Target, an HNH endonuclease from Actinomycetes (possibly a single domain of it): MHTVLYCSPNGLVYETRAYTKADIDQLVQTQGLHCLSSADRQFDFWFSASPRKCQRQTNTIATELLMATTNFSARTVPLLRGCVVIATHDSDGDLDGLSWQQLDLLAAKNRAITNRHARVLARRIARDARKQRPEADRIAARPAPAAPAQLASTQ

Starting design, a 94-residue minibinder: MSSSDYLALRLAPLRFNRLLRHLERLIERGASDEEIEEIIDKAVEVFVELSEHRKAGRLPYDEFKDFYKAFASVIKRYGGDDEVLDYLYSLLNQ

This is the structural model for those sequences.
Amino acid sequence: MHTVLYCSPNGLVYETRAYTKADIDQLVQTQGLHCLSSADRQFDFWFSASPRKCQRQTNTIATELLMATTNFSARTVPLLRGCVVIATHDSDGDLDGLSWQQLDLLAAKNRAITNRHARVLARRIARDARKQRPEADRIAARPAPAAPAQLASTQ
Amino acid sequence: MSSSDYLALRLAPLRFNRLLRHLERLIERGASDEEIEEIIDKAVEVFVELSEHRKAGRLPYDEFKDFYKAFASVIKRYGGDDEVLDYLYSLLNQ
Repeated sequence: MHTVLYCSPNGLVYETRAYTKADIDQLVQTQGLHCLSSADRQFDFWFSASPRKCQRQTNTIATELLMATTNFSARTVPLLRGCVVIATHDSDGDLDGLSWQQLDLLAAKNRAITNRHARVLARRIARDARKQRPEADRIAARPAPAAPAQLASTQ
Repeated sequence: MSSSDYLALRLAPLRFNRLLRHLERLIERGASDEEIEEIIDKAVEVFVELSEHRKAGRLPYDEFKDFYKAFASVIKRYGGDDEVLDYLYSLLNQ
């Protein structure tokens, strides 16, 4: 079963199905993907290589999980933006869905985040959000593109 | 609620449902009692996590009760462990 985690920048977290990178493109609403893998190679974080301006909101949940599953520190972890898909890969490197053991591991990694690290990251995210607000306000004063859709993959 | 608590709240239902589905498959294929009981124990651990979220006000009682009903139904199909069923029920009203 190819069940992956979808994380929206608004804090929605749910399972959905993805069989190919094209399915991930649709979930992330992009045609260009970046991927960052966890230190133990259990988790692959898929996100837009070129997020649209309306999709540049920092994804707090996904960024915390990236910090928790990699060797990045709270000060150095890349701030992931927009929708993020968390998946794994098989021995051939092909996209694969998360097992229940991997969901447990992810939950354990989340619980291991210290309050200190969470606060450092939260301050970074808040500072980034303040920098983004003046630009977002200026763009919103012009005719806006359609609001981005957040989609659950239909399987 | 902290960011870590929020994520734990979102992951616990997913982990629980995947464990229940796995448990149903083991029962259906006639897996050993040892294998089935190991998964029951893991599902109980996550059910306790859900109970803690409910007690803390992060998970609505009706949603927690739905998890209880689903788990109890699977335990009864396996052949019913009254001790486990009693424990699960006790968590509804804590």

The site combined target strand residues, including G11, V13 and E15, with helical ones, including I61, E64, L65, W100, L103, D104, A107, N110 and R111. The binder's first helix supplied most of the contacts, while its second reached target W100 and R111. All structures and effects described here were computed from predicted models of the interface, and none was measured.

In round 1, when K42→H was put into the binder, predicted affinity for the target held about level. Binder K42, in the second helix, lay against target W100, and histidine kept that contact. With nothing gained, the starting design remained the current lead.

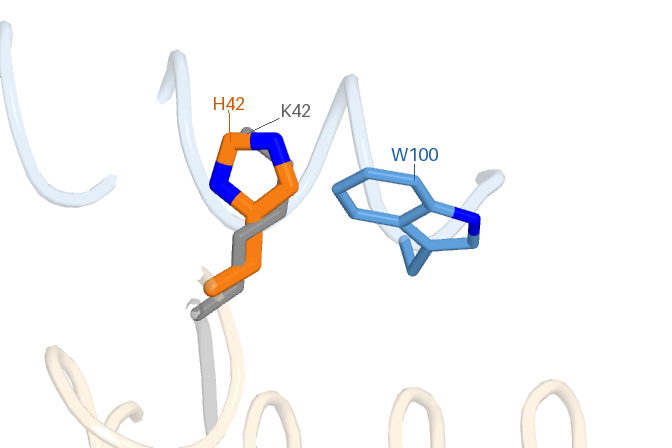
K42→H beside target W100, with the old side chain in gray, the new one in orange and the target in blue. Each close-up shows one of several predicted models, with close polar atoms joined by dashes; a bond that most other predictions lack is treated as absent in the text.

Introduced into the binder in round 2, K42→Q gave a predicted affinity that was severely compromised. Glutamine is shorter than the lysine that had rested on target W100, and uncharged. The variant could not be placed reliably on the target, so no new contacts were available to explain the loss.

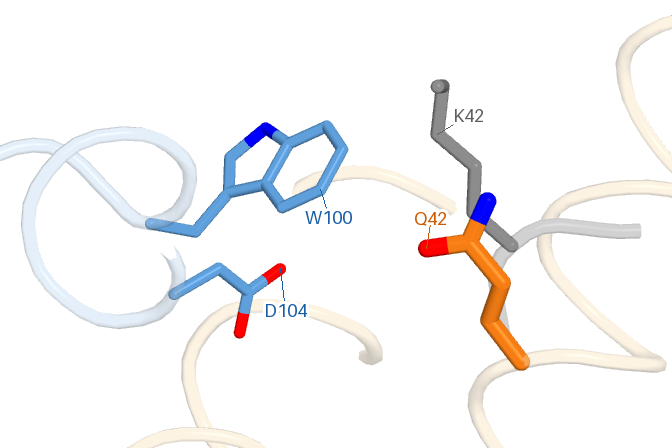
K42→Q, shown with target W100 and D104.

The L11→V variant was set against the current lead in round 3, and its modelled binding was far inferior. Binder L11, in the first helix, had sat against target A107, whereas valine yielded no dependable complex. A shorter side chain, branched next to the backbone, may have fitted poorly against the small alanine.

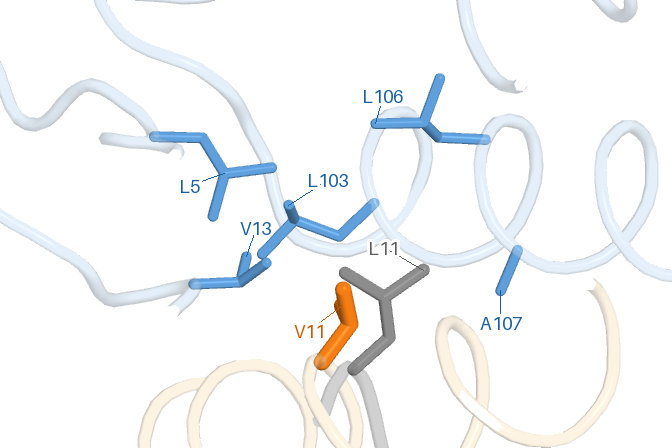
L11→V among target L5, V13, L103, L106 and A107.

With S3→D applied in round 4, binding was predicted to be reduced. Binder S3, at the start of the first helix, had hydrogen-bonded to target E64. Aspartate instead put a negative charge near that glutamate, and the hydrogen bond from binder S4 to the backbone of target N110 also disappeared. Repulsion probably unsettled this end of the helix.

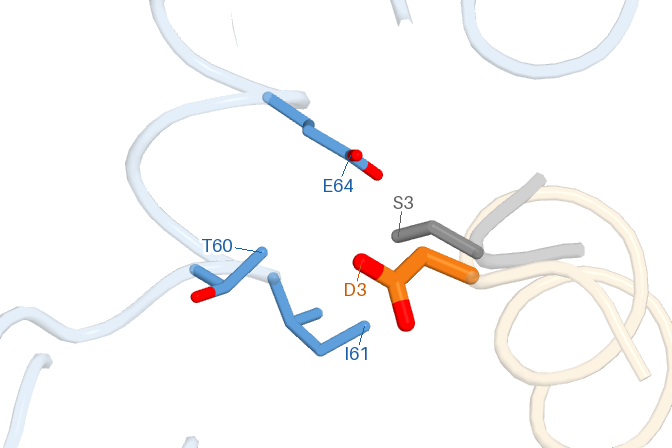
S3→D near target T60, I61 and E64.

When R15→F went into the binder's first helix in round 5, computed affinity fell sharply. Arginine had lain against target L103, D104 and A107 and formed a salt bridge with D104, though it was also near the positive target R111. Phenylalanine gave no trustworthy bound arrangement. Losing the bridge and the flexible side chain likely outweighed any relief from repulsion.

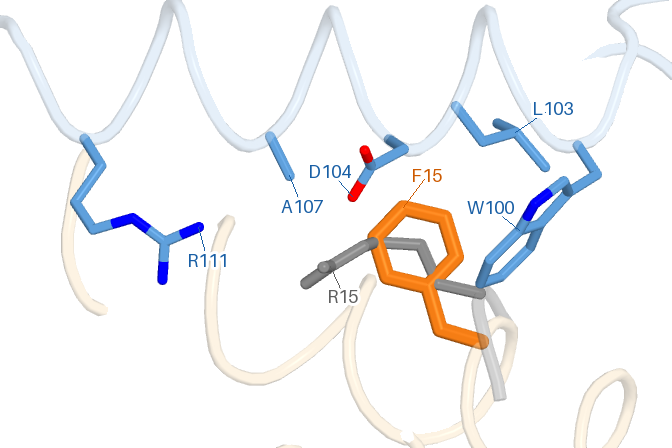
R15→F with target W100, L103, D104, A107 and R111.

Introduced in round 6, L19→F left the expected affinity badly weakened. Binder L19, in the first helix, had nestled against target W100, and with phenylalanine the binder's position became uncertain. Aromatic rings can pair well with tryptophan, but this one may have been too bulky for the space.

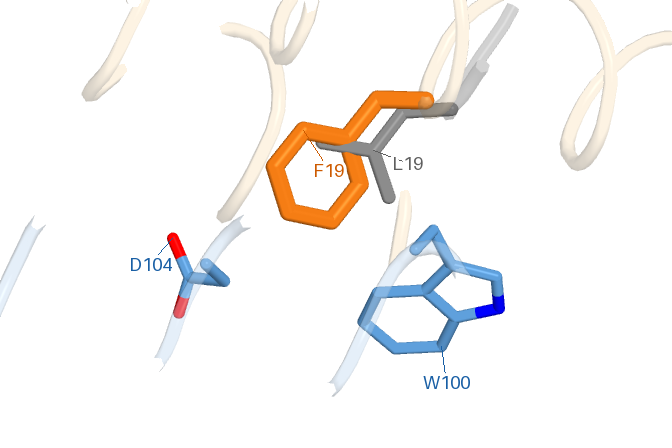
L19→F beside target W100 and D104.

Compared with the current lead in round 7, the S2→N variant was essentially indistinguishable in predicted binding. Binder position 2 lay in a loop, where neither serine nor asparagine made lasting contact with the target, which probably explained the indifference. The substitution was not kept.

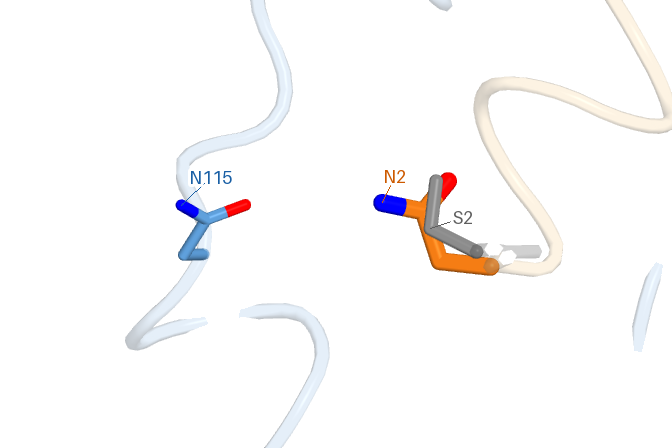
S2→N, shown with target N115.

With K42→Y applied in round 8, modelled binding was greatly reduced. Lysine had touched target W100, but the tyrosine variant had no well-defined placement. Since histidine had been tolerated and glutamine had not, neither bulk nor loss of charge alone accounted for the results at this position.

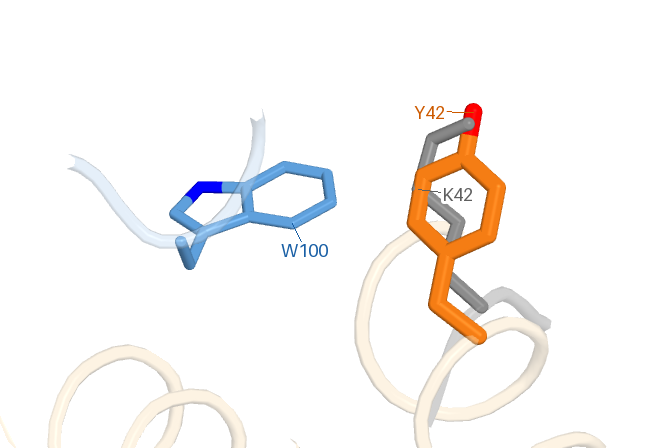
K42→Y next to target W100.

When L11→I was put into the binder in round 9, predicted affinity dropped steeply. Leucine's contact with target A107 again gave way to an unreliable complex. Isoleucine matches leucine in size and hydrophobicity but branches next to the backbone as valine does, suggesting that shape or suitability for a helix mattered. The starting design was still the current lead.

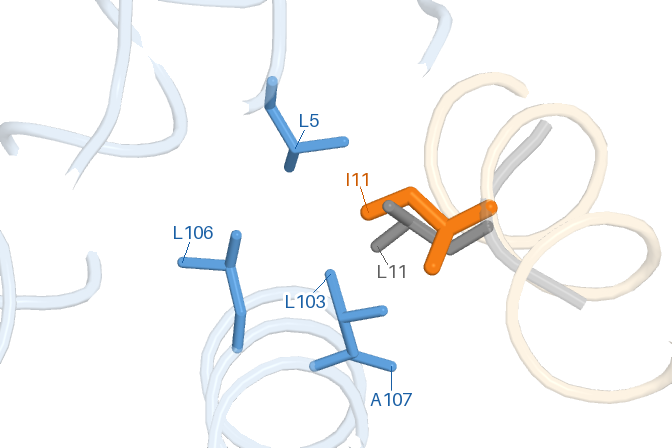
L11→I among target L5, L103, L106 and A107.

Introduced into the binder's first helix in round 10, L14→I gave an improved predicted affinity. Leucine had touched only target E15, whereas isoleucine also reached target L5, V13, Y14 and L103. The same exchange that had been costly at binder position 11 apparently brought nonpolar surface closer to the target's strands here. This variant became the current lead.

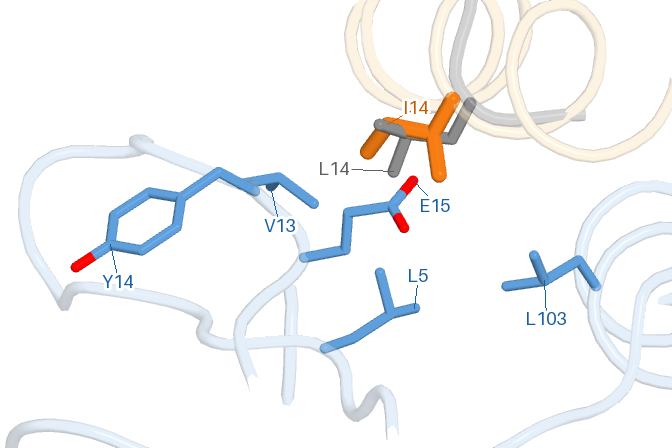
L14→I with target L5, V13, Y14, E15 and L103.

In round 11, the I39→H variant was set against the current lead, which now carried I14, and its computed binding was inferior. Both side chains met target W100 from the binder's second helix. The more polar histidine may have been a poorer partner for the tryptophan ring, although the contacts themselves showed no difference.

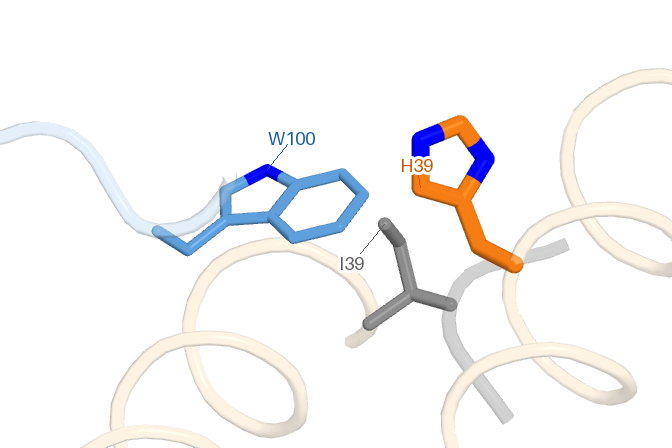
I39→H beside target W100.

With K42→L applied in round 12, binding was expected to be reduced. Leucine leaned on target W100 as lysine had, so the contacts did not explain the decline. Simply offering that tryptophan a hydrophobic neighbour seemed insufficient at this position, and lysine stayed.

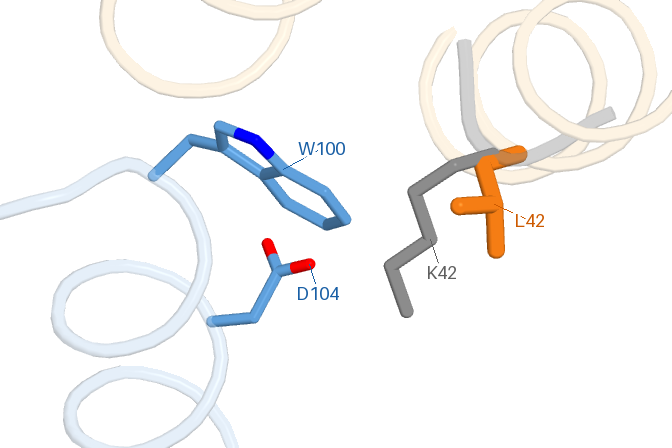
K42→L near target W100 and D104.

When L11→E was placed in the binder in round 13, modelled affinity fell a long way. No credible bound structure emerged, and the likely cost was a charged group where leucine had covered the nonpolar target A107. Together with valine and isoleucine, glutamate suggested that this position depended on both leucine's shape and its hydrophobicity.

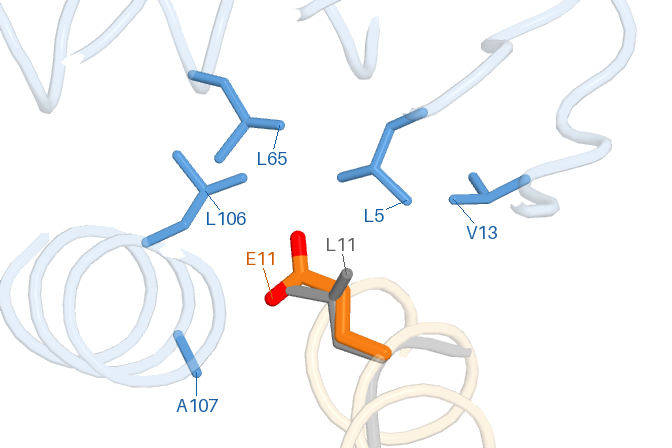
L11→E overlaid on the earlier design's pose, with target L5, V13, L65, L106 and A107.

Introduced near the start of the binder's first helix in round 14, S4→V improved the computed affinity. Serine's hydrogen bond to the backbone of target N110 was lost, but the bond from the binder's own backbone to N110 survived, and valine settled against target N110 and I113. The added packing seemed worth more than the hydroxyl group. V4 joined I14 in the current lead.

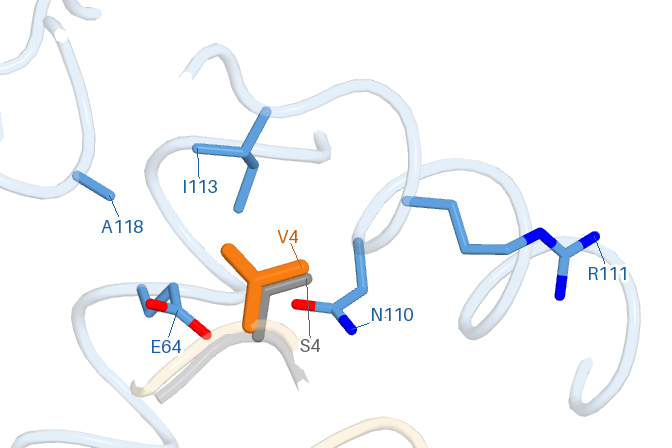
S4→V with target E64, N110, R111, I113 and A118.

The K42→H substitution returned in round 15, and against the updated current lead its predicted binding was about the same. Binder K42 by now formed a salt bridge with target D104 as well as touching target W100. Histidine kept only the tryptophan contact, which suggested that this bridge was dispensable. The current lead retained lysine.

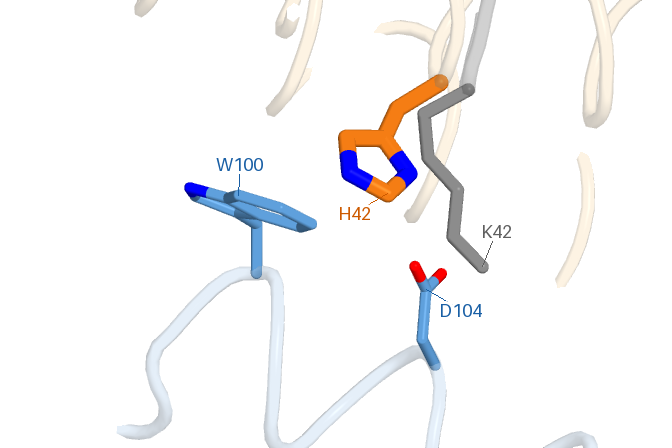
K42→H, shown with target W100 and D104.

With L7→T applied to the binder's first helix in round 16, binding was predicted to be enhanced. Leucine had contacted target I61, L65 and N110, and threonine kept L65 and N110 while giving up I61. No new hydrogen bond appeared, so the contacts left the gain unexplained, though a smaller, partly polar residue may have sat more comfortably beside the asparagine. T7 was carried into the current lead.

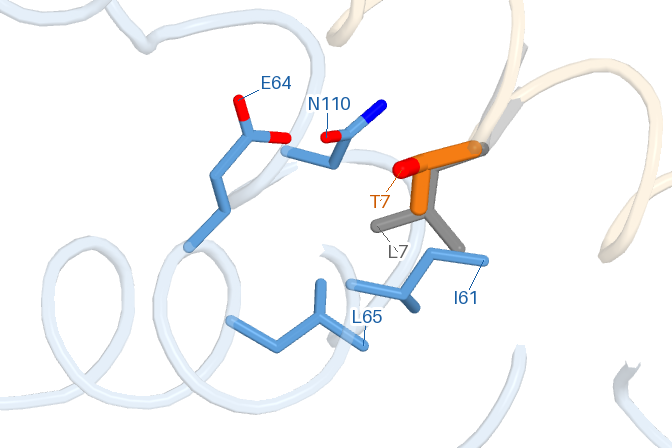
L7→T among target I61, E64, L65 and N110.

Introduced into the binder in round 17, I14→E gave a modelled affinity that was heavily compromised. In the current lead, I14 lay against target L5, V13 and E15, whereas the glutamate variant could not be positioned with any certainty. A negative charge probably suited neither the nonpolar side chains nor the acidic one, and isoleucine was retained.

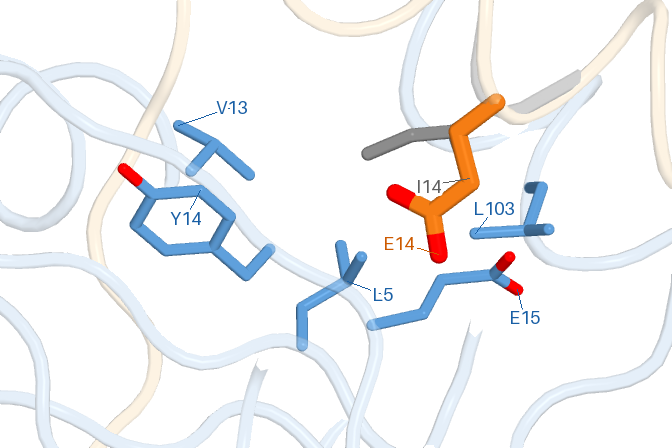
I14→E overlaid on the earlier design's pose, with target L5, V13, Y14, E15 and L103.

The best design overall was S4→V + L7→T + L14→I. Its interface was modelled with confidence, and its predicted binding was far better than that of the starting design.

Final sequence: MSSVDYTALRLAPIRFNRLLRHLERLIERGASDEEIEEIIDKAVEVFVELSEHRKAGRLPYDEFKDFYKAFASVIKRYGGDDEVLDYLYSLLNQ

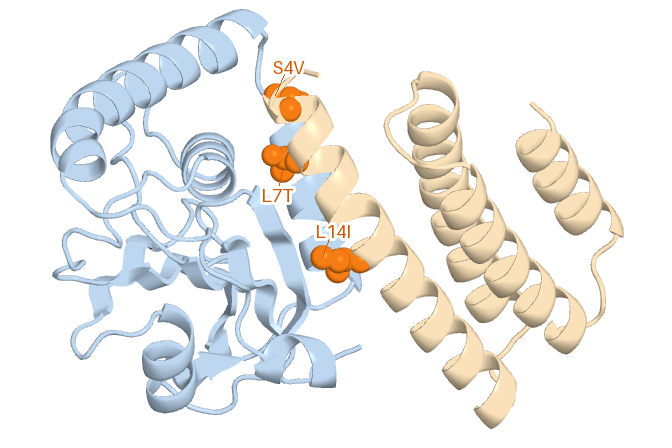
The whole final complex, with the target in pale blue, the binder in pale orange and the side chains from S4→V + L7→T + L14→I as orange spheres.

Against this target, the predictions favored a first helix with closely fitted side chains: valine at binder position 4 against target N110 and I113, threonine at 7 against target L65 and N110, leucine at 11 over target A107, and isoleucine at 14 on target L5, V13 and E15. They also favored serine at binder position 3, hydrogen-bonded to target E64, and arginine at 15, paired with target D104. Around target W100, they preferred binder L19 and I39, with either lysine or histidine at 42.

Other contacts persisted without being tested. Binder Y6 met target G11 and I61, binder R10 met target V13, and binder H22 met target W100, while binder R18 and E49 formed salt bridges with target E15 and R111, respectively.

The predictions argued against acidic residues at binder positions 3, 11 and 14, valine or isoleucine at 11, phenylalanine at 15 or 19, histidine at 39, and glutamine, tyrosine or leucine at 42. On the whole, they favored matching local shape and charge over simply adding bulk or hydrophobicity.